Q: A phenylalanine flanked by lysines marks this site on the CoA-binding protein of Veillonella montpellierensis. The target reads: MTIEEALKKDVVWAVLGATPKENKFGFKLYKRLKSYGYEVYPVNPNAEQVDGDICYSTLTDIPKVVDIVNVVVPEQVGVAAMSECEKLGISTVWLQPGADTDAVINAAKERNINVIIDCVLVQLP

The starting antibody Fv reads: VH: EVQLVESGGGLVKPGGSLKLSCAASGFTFSDDDMSWVRQTPEKRLEWVAMIDVEYNVTYYPDSVKGRFTISRDNAKNTLYLQMSSLRSEDTAMYYCARSKYDNGFLYWGQGTLVTVSS VL: DIQMTQSPASQSASLGESVTITCLASQTISEQVAWYQQKPGKSPQLLIYAVDELADGVPSRFSGSGSGTKFSFKISSLQAEDFVSYYCQQATFTFFTFGGGTKLEIK

This is the structural model for those sequences.
């Protein structure tokens, strides 16, 4: 899946690392995808809501099939998420700058998960 | 009024250690990410550590990774920077900083000077 | 890592003139770009965040612009207190990078 394909309006997103804290990247990424009309689900085990929407503790808890995961979490959480993506059949992840450590990239590649390294805020101004 | 006051700087020999402190007041310290930023004698600004409260993790640039440790004591409203294996290039004014507004550092302390010299 | 190349390193200008300072990012970055003023002997002071938003209490003669890799900071109608140093800064969710700084000197 290319950047162009990922930005099609019928693509379903999750934001792993979404947060209710408005100054943080996780809020801005979730809000930006939502404001552009994407179907997007926030994922954070430490939050009940993000931007007034129900937040899920894990990718598995999302009640919809997710096409792409936007990753904005620490390395250890990102690595663990690649196993969850494989189990769920999610074959594309979008790593934000800072989430793109060698360990996360290698974990994705080992599981045949396609990796995009870019910033959603840049692609959706 | 938000205040950040650094202390613990001084003269240390190469290979030595220092622990810096930053006393915080005027905000809920436990809710915020905190950083250390240094300014070299050449006036370059370098971010050297952040502690993230959301996931309780720390981040460092490669230049100090493995030598510097950021920590916090929320009961004392104090941020720390433990520096070890100090080098001459670590000579700088060290600022405690709090990010606000889209990851801009709105609040800075006055700084504490660290000199690494034989 | 993302580097910020700030230019010029120094700039001379007269009172009432306008100046523009530029930062180039080593790759495309988000709008998490800030600009700081630093007076001699003082810590940096945030002027602009999110590329073009003025921090509270900052005069409107300061402005920012840019996207992608190129970001600009402009001071219109220079005042005497403006002849100090300026820095850009970018952020990702895990790290921050500053430009090398620009010293603004009165002509």
């Amino acid at each position: 899946m290319t950047i162009e394909e990922a930005l099609k309006k019928d693509v379903v997103w999750a934001v792993l690392g979404a947060t209710p804290k408005e100054n943080k990247f996780g809020f801005k990424l979730y809000k930006r995808l939502k404001s552009y009309g994407y179907e997007v689900y926030p994922v954070n085990p430490n939050a009940e809501q993000v931007d007034g929407d129900i937040c899920y503790s894990t990718l598995t808890d999302i009640p919809k099939v997710v096409d792409i995961v936007n990753v904005v979490v620490p390395e250890q959480v990102g690595v663990a998420a690649m196993s969850e993506c494989e189990k769920l059949g999610i074959s594309t992840v979008w790593l934000q700058p800072g989430a793109d450590t060698d360990a996360v990239i290698n974990a994705a590649k080992e599981r045949n998960i396609n990796v995009i390294i870019d910033c959603v805020l840049v692609q959706l101004p | 009024e938000v205040q950040l006051v650094e202390s613990g700087g001084g003269l240390v020999k190469p290979g030595g250690s220092l622990k810096l402190s930053c006393a915080a007041s005027g905000f809920t310290f436990s809710d915020d990410d905190m950083s250390w930023v240094r300014q070299t004698p050449e006036k370059r600004l370098e971010w050297v550590a952040m502690i993230d409260v959301e996931y309780n993790v720390t981040y460092y640039p490669d230049s100090v990774k493995g030598r510097f440790t950021i920590s916090r004591d929320n009961a004392k409203n104090t941020l720390y920077l433990q520096m070890s294996s100090l080098r001459s290039e670590d000579t700088a004014m060290y600022y405690c900083a709090r990010s606000k507004y889209d990851n801009g550092f709105l609040y800075w302390g006055q700084g504490t000077l660290v000199t690494v010299s034989s | 890592d993302i580097q910020m190349t700030q230019s010029p390193a120094s700039q001379s200008a007269s009172l009432g003139e306008s100046v523009t300072i530029t930062c180039l990012a080593s790759q495309t970055i988000s709008e998490q770009v800030a600009w700081y003023q630093q007076k001699p002997g003082k810590s940096p002071q945030l002027l602009i965040y999110a590329v073009d938003e003025l921090a509270d209490g900052v005069p409107s003669r300061f402005s920012g612009s840019g996207s992608g890799t190129k970001f600009s900071f402009k001071i219109s109608s220079l005042q005497a207190e403006d002849f100090v140093s300026y820095y850009c800064q970018q952020a990702t969710f895990t790290f921050f990078t500053f430009g090398g700084g620009t010293k603004l000197e009165i002509k």

How should I read your answers?

A: Every structure and binding change here is computed, with nothing measured in a lab. Numbering runs sequentially along each chain. Antibody residues are marked heavy or light, and the rest are the target's. Each step is compared with the reference, the best design so far.

Q: Heavy N103 only grazes N23 and F25. After heavy N103H, does binding go down?

A: No, it is predicted to stay about level, so the reference stands. Histidine hydrogen-bonds to the N23 backbone and lies against K24 and F25, for no apparent net benefit.

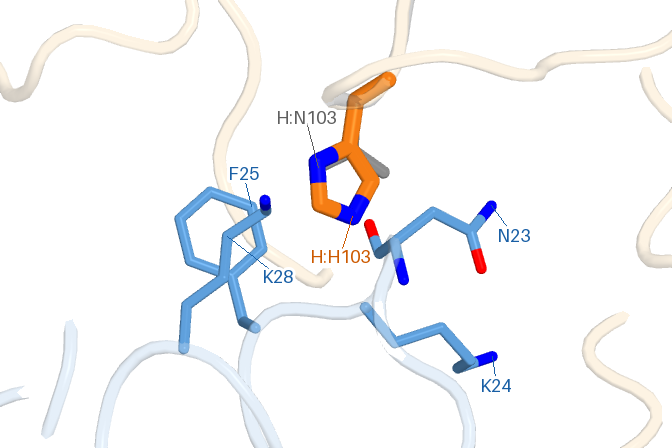
Heavy N103H near N23, K24, F25 and K28, with the old side chain gray, the new one orange and target residues blue. Only one of the repeated predictions is pictured each time, with dashes for its possible hydrogen bonds; only those that persist from model to model count as bonds in the text.

Q: Heavy D33 forms a salt bridge with K24. Would heavy D33G outcompete the reference?

A: No, it is predicted to lose. Glycine makes no lasting contact, and heavy D52 also loses its bridge to K24. The aspartates probably hold this lysine together.

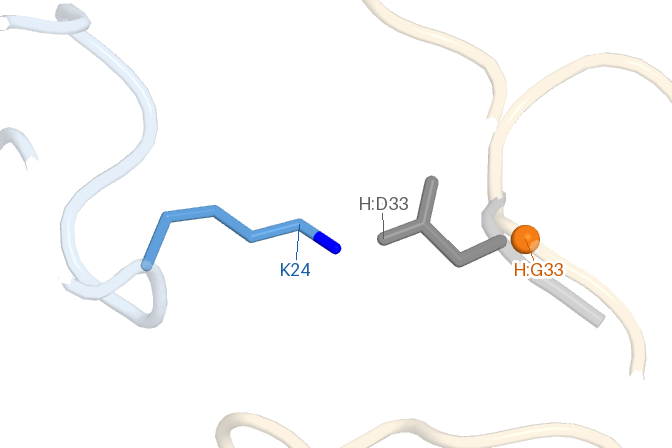
Heavy D33G beside K24.

Q: Light S30 rests against L121. Is light S30R likely to make the antibody stickier?

A: No, likely less sticky. Arginine extends to V122 and P125, but light Q32 loses K28. A long cation may suit this hydrophobic patch poorly.

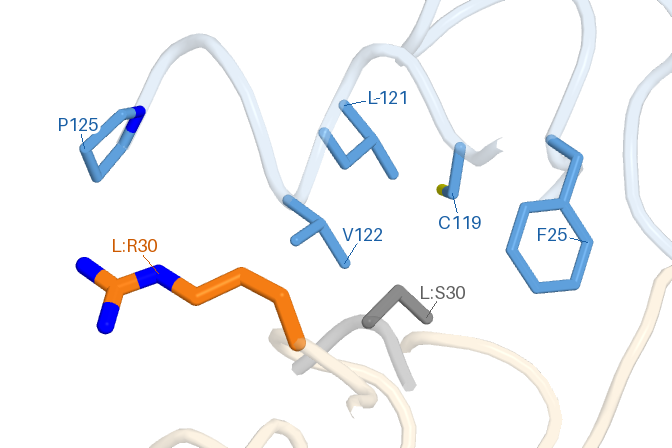
Light S30R with F25, L121, V122 and P125.

Q: Heavy E54 hydrogen-bonds to T19 and N44, heavy D102 bridges to K28, and light Q32 touches F25 and K28. Assess whether heavy E54L + heavy D102Q + light Q32V damages binding.

A: It does; predicted binding suffers badly. Leucine meets T19, K21 and K24, glutamine touches K28 without a salt bridge, and valine keeps only F25. Shedding acids beside lysines is a plausible cause, though no swap is isolated.

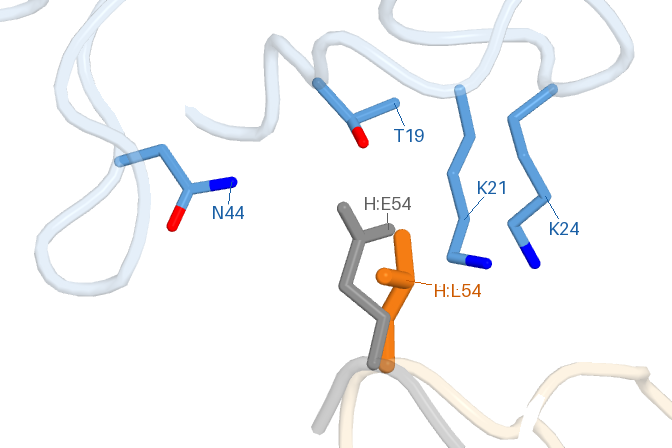
Heavy E54L among T19, K21, K24 and N44.

Q: Light Q32 touches F25 and K28, light F93 nestles among F25, V72, V73, G98 and A99, and light F95 skims G98. Does binding fall with light Q32F + light F93P + light F95R?

A: Yes, steeply in the prediction. The new phenylalanine retains F25 and K28, proline keeps only F25, and arginine finds no stable partner. Vacating the hydrophobic pocket may contribute, but the swaps cannot be separated here.

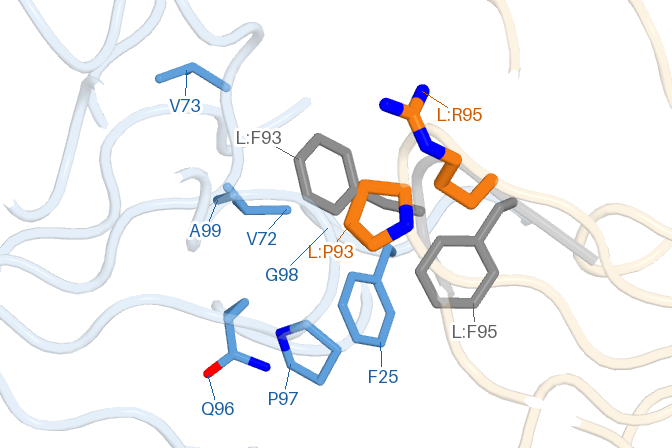
Light F93P and light F95R near F25, V72, V73, G98 and A99.

Q: Heavy Y101 has no lasting target contact, and light T28 touches V122. Would heavy Y101G + light T28D beat the reference?

A: Yes, it is predicted to, and it becomes the reference. Light D28 keeps V122, and heavy G101 brushes N23 and K24. Heavy D102 leaves K28 to lie against K24 and hydrogen-bond with the backbone of N23 and F25. Glycine's flexibility may allow this shift, though neither swap is tested alone.

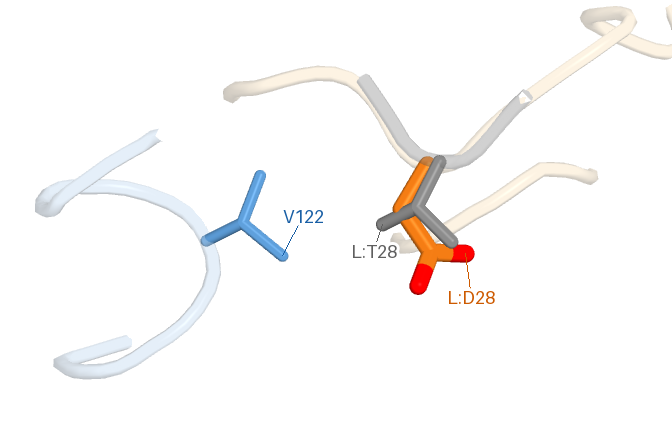
Light T28D beside V122.

Q: Light T94 sits against G98. Should light T94Y be stickier?

A: No, it is expected to be less sticky. Tyrosine trades G98 for P74, perhaps because the ring cannot fit where threonine does.

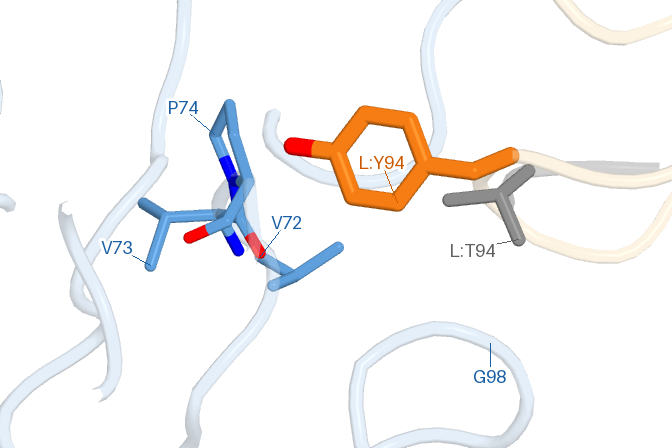
Light T94Y near V72, V73, P74 and G98.

Q: Light Q32 touches F25 and now hydrogen-bonds to K28. Assess whether light Q32F alone does damage.

A: It does; computed binding suffers greatly. The ring touches F25, K28 and L121 but cannot hydrogen-bond, and heavy N103 loses its bond to N23. This spot seems to need a slimmer, polar side chain.

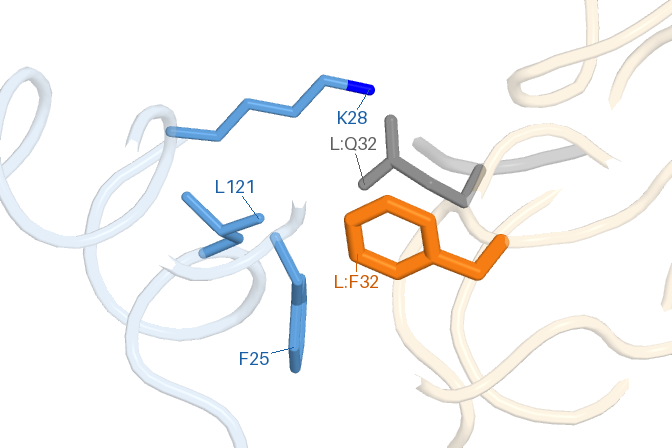
Light Q32F with F25, K28 and L121.

Q: Heavy D33 bridges to K24, and light F93 fills the pocket between F25 and V72. Does heavy D33Q + light F93Q lower binding?

A: Yes, the predicted drop is large. Heavy Q33 offers K24 a hydrogen bond without charge, and light Q93 retains only V72. Either loss could be responsible.

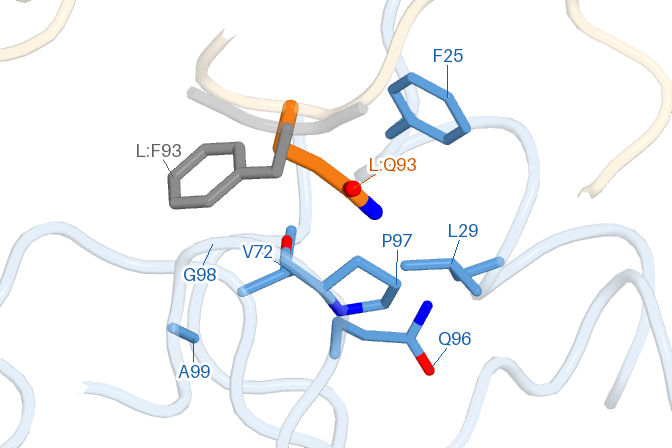
Light F93Q near F25, V72, G98 and A99.

Q: Heavy K100 just brushes N23. Would heavy K100Q outcompete the reference?

A: Plausibly not; the predictions look evenly matched, and the reference stays. Glutamine brushes N23 too, so this charge seems to matter little.

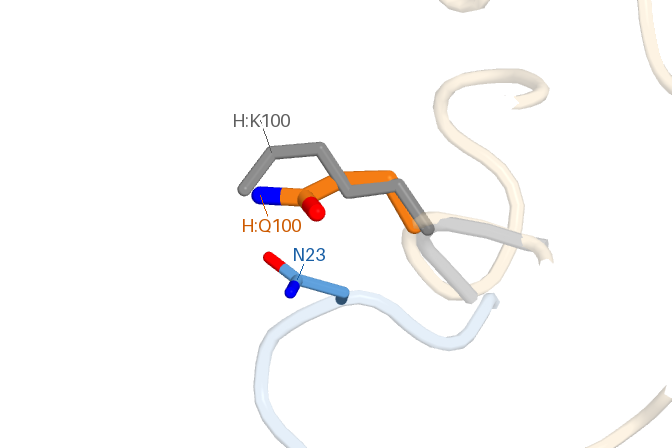
Heavy K100Q beside N23.

Q: Heavy N103 hydrogen-bonds to N23 and K28. Is heavy N103D likely to be stickier?

A: Yes, likely stickier, and it becomes the reference. Aspartate stays against N23 and forms a salt bridge with K28. It probably supplies the charge partner that lysine has lacked since heavy D102 moved, with little change in shape.

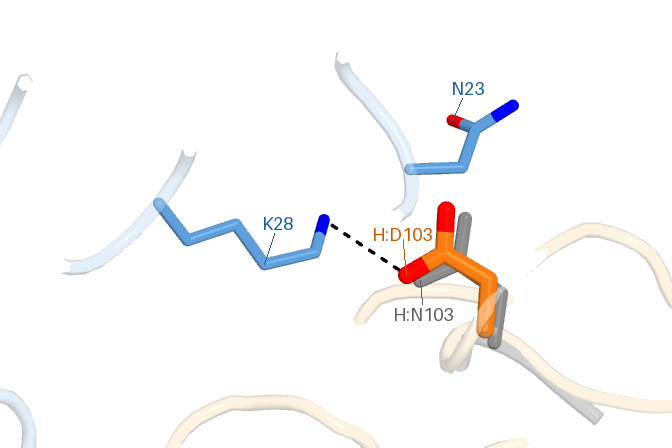
Heavy N103D with N23 and K28.

Q: Light Q32 lies against F25 and K28. Assess whether light Q32Y harms binding.

A: It does, severely in the prediction. Tyrosine touches F25 and L121 but not K28, while light S30 loses L121 and light E31 loses its salt bridge to R32. Both aromatics fare poorly despite tyrosine's hydroxyl, which suggests bulk is the trouble.

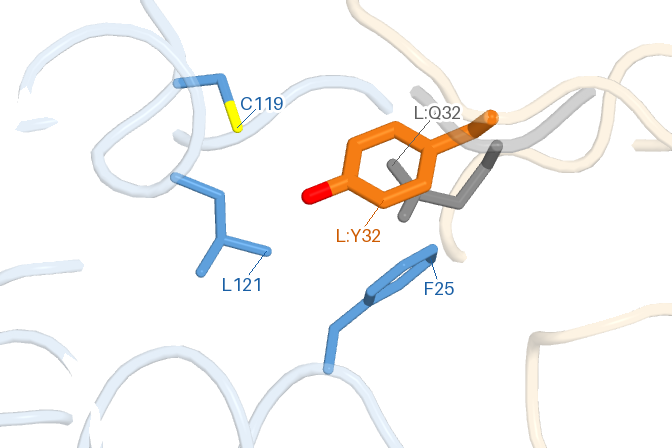
Light Q32Y near F25, C119 and L121, with the old antibody laid onto the new pose.

Q: Heavy V57 touches P74. Heavy D102 lies against K24 and F25 and bonds to the backbone of N23 and F25. Does binding decline after heavy V57I + heavy D102F?

A: Yes, it is predicted to fall sharply. Isoleucine keeps P74, and phenylalanine keeps everything except the hydrogen bond to F25. Losing that bond and the charge beside K24 seems the likelier cause, though the swaps come together.

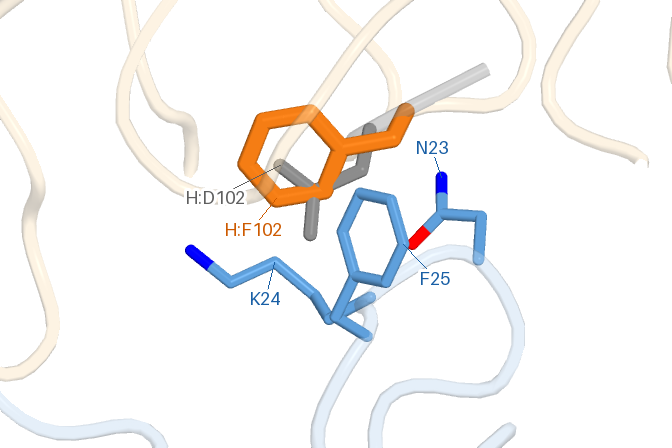
Heavy D102F with N23, K24 and F25.

Q: Heavy K100 skims N23, and light A91 skims F25. Would heavy K100L + light A91S win against the reference?

A: Plausibly not; they are modelled as about even, so neither swap is kept. Leucine settles against N23 and serine still only skims F25, leaving the interface much the same.

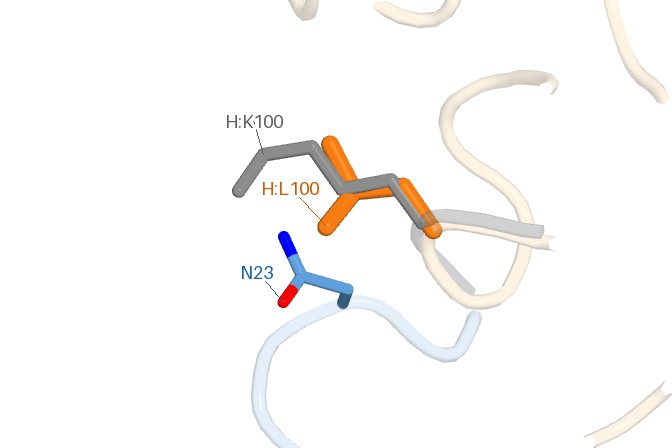
Heavy K100L beside N23.

Q: Heavy Y55 covers V73, P74 and V77, heavy S99 has no lasting contact, and light A91 grazes F25. Is heavy Y55W + heavy S99N + light A91S likely to be stickier?

A: Yes, likely stickier, and all three enter the reference. Tryptophan adds N44 and P45, asparagine stays off the target, and serine now rests on F25. The broader ring is an appealing explanation, but it is not tested alone.

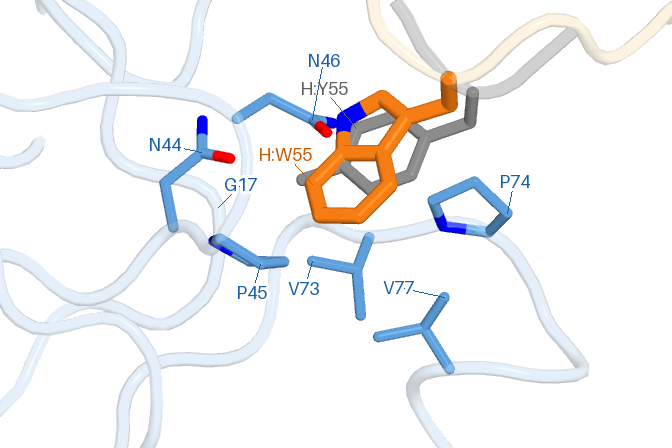
Heavy Y55W among N44, P45, V73, P74 and V77.

Q: Heavy Y59 brushes P74, heavy D103 touches N23 and bridges to K28, and light S91 meets F25. Assess whether heavy Y59N + heavy D103G + light S91F hurts binding.

A: It does; modelled binding suffers heavily. None of the new residues holds a contact, and light F93 slips off F25 and A99. The lost bridge and crowding near F25 may both matter.

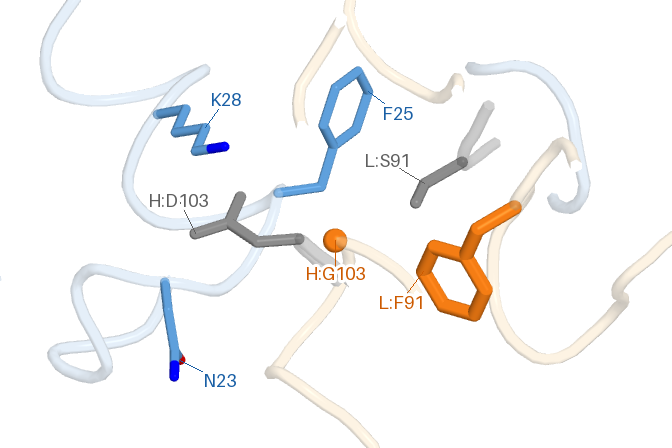
Heavy D103G and light S91F near N23, F25 and K28.

Q: Heavy E54 bonds to T19, N44 and N46, heavy D103 bridges to K28, and light F93 occupies its pocket. Does binding go down with heavy E54Y + heavy D103H + light F93D?

A: Yes, far down in the prediction. Tyrosine touches K21 and N44 and bonds to the backbone of N46 and A47. Histidine gives K28 only a hydrogen bond, and aspartate touches just P97. The new bonds probably cannot offset an emptied pocket and a lost salt bridge.

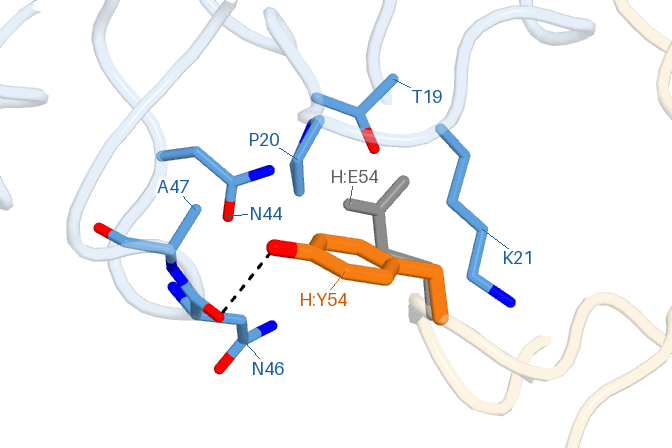
Heavy E54Y with T19, K21, N44, N46 and A47.

Q: Which design comes out best?

A: The one carrying heavy Y55W + heavy S99N + heavy Y101G + heavy N103D + light T28D + light A91S. It is predicted to bind far better than the start, with a confidently modelled interface. It reads: VH: EVQLVESGGGLVKPGGSLKLSCAASGFTFSDDDMSWVRQTPEKRLEWVAMIDVEWNVTYYPDSVKGRFTISRDNAKNTLYLQMSSLRSEDTAMYYCARNKGDDGFLYWGQGTLVTVSS VL: DIQMTQSPASQSASLGESVTITCLASQDISEQVAWYQQKPGKSPQLLIYAVDELADGVPSRFSGSGSGTKFSFKISSLQAEDFVSYYCQQSTFTFFTFGGGTKLEIK

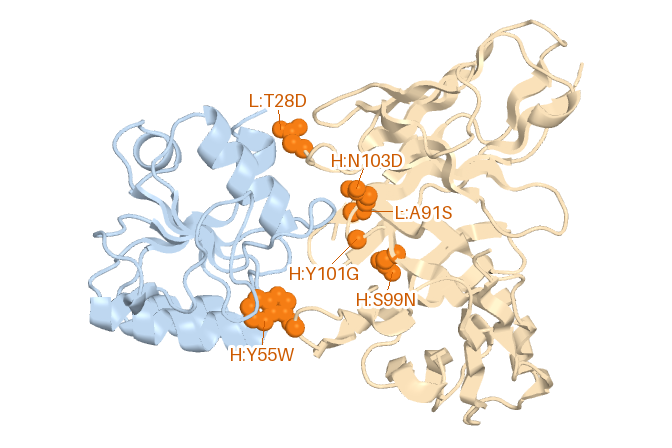
The final complex, with the target pale blue, the antibody pale orange and side chains that differ from the start as orange spheres.

Q: What does this target want from a binder?

A: The predictions favor acids around its lysines: heavy D33, D52 and D102 at K24, and heavy D103 at K28. Heavy D102 also grips the backbone of N23 and F25, perhaps helped by glycine at heavy 101, while heavy E54 hydrogen-bonds to T19 and N44.

On the hydrophobic surfaces, they favor light F93 between F25, V72 and G98, and a broad aromatic at heavy 55 over P45, V73 and P74. Support for these, and for heavy E54 and D102, comes from combined swaps.

They favor glutamine at light 32 and small residues at light 30, 91 and 94, while heavy 100 looks tolerant. They disfavor removing the acids, replacing light F93 with proline or a polar residue, and putting rings at light 32, even when the replacement gains new contacts.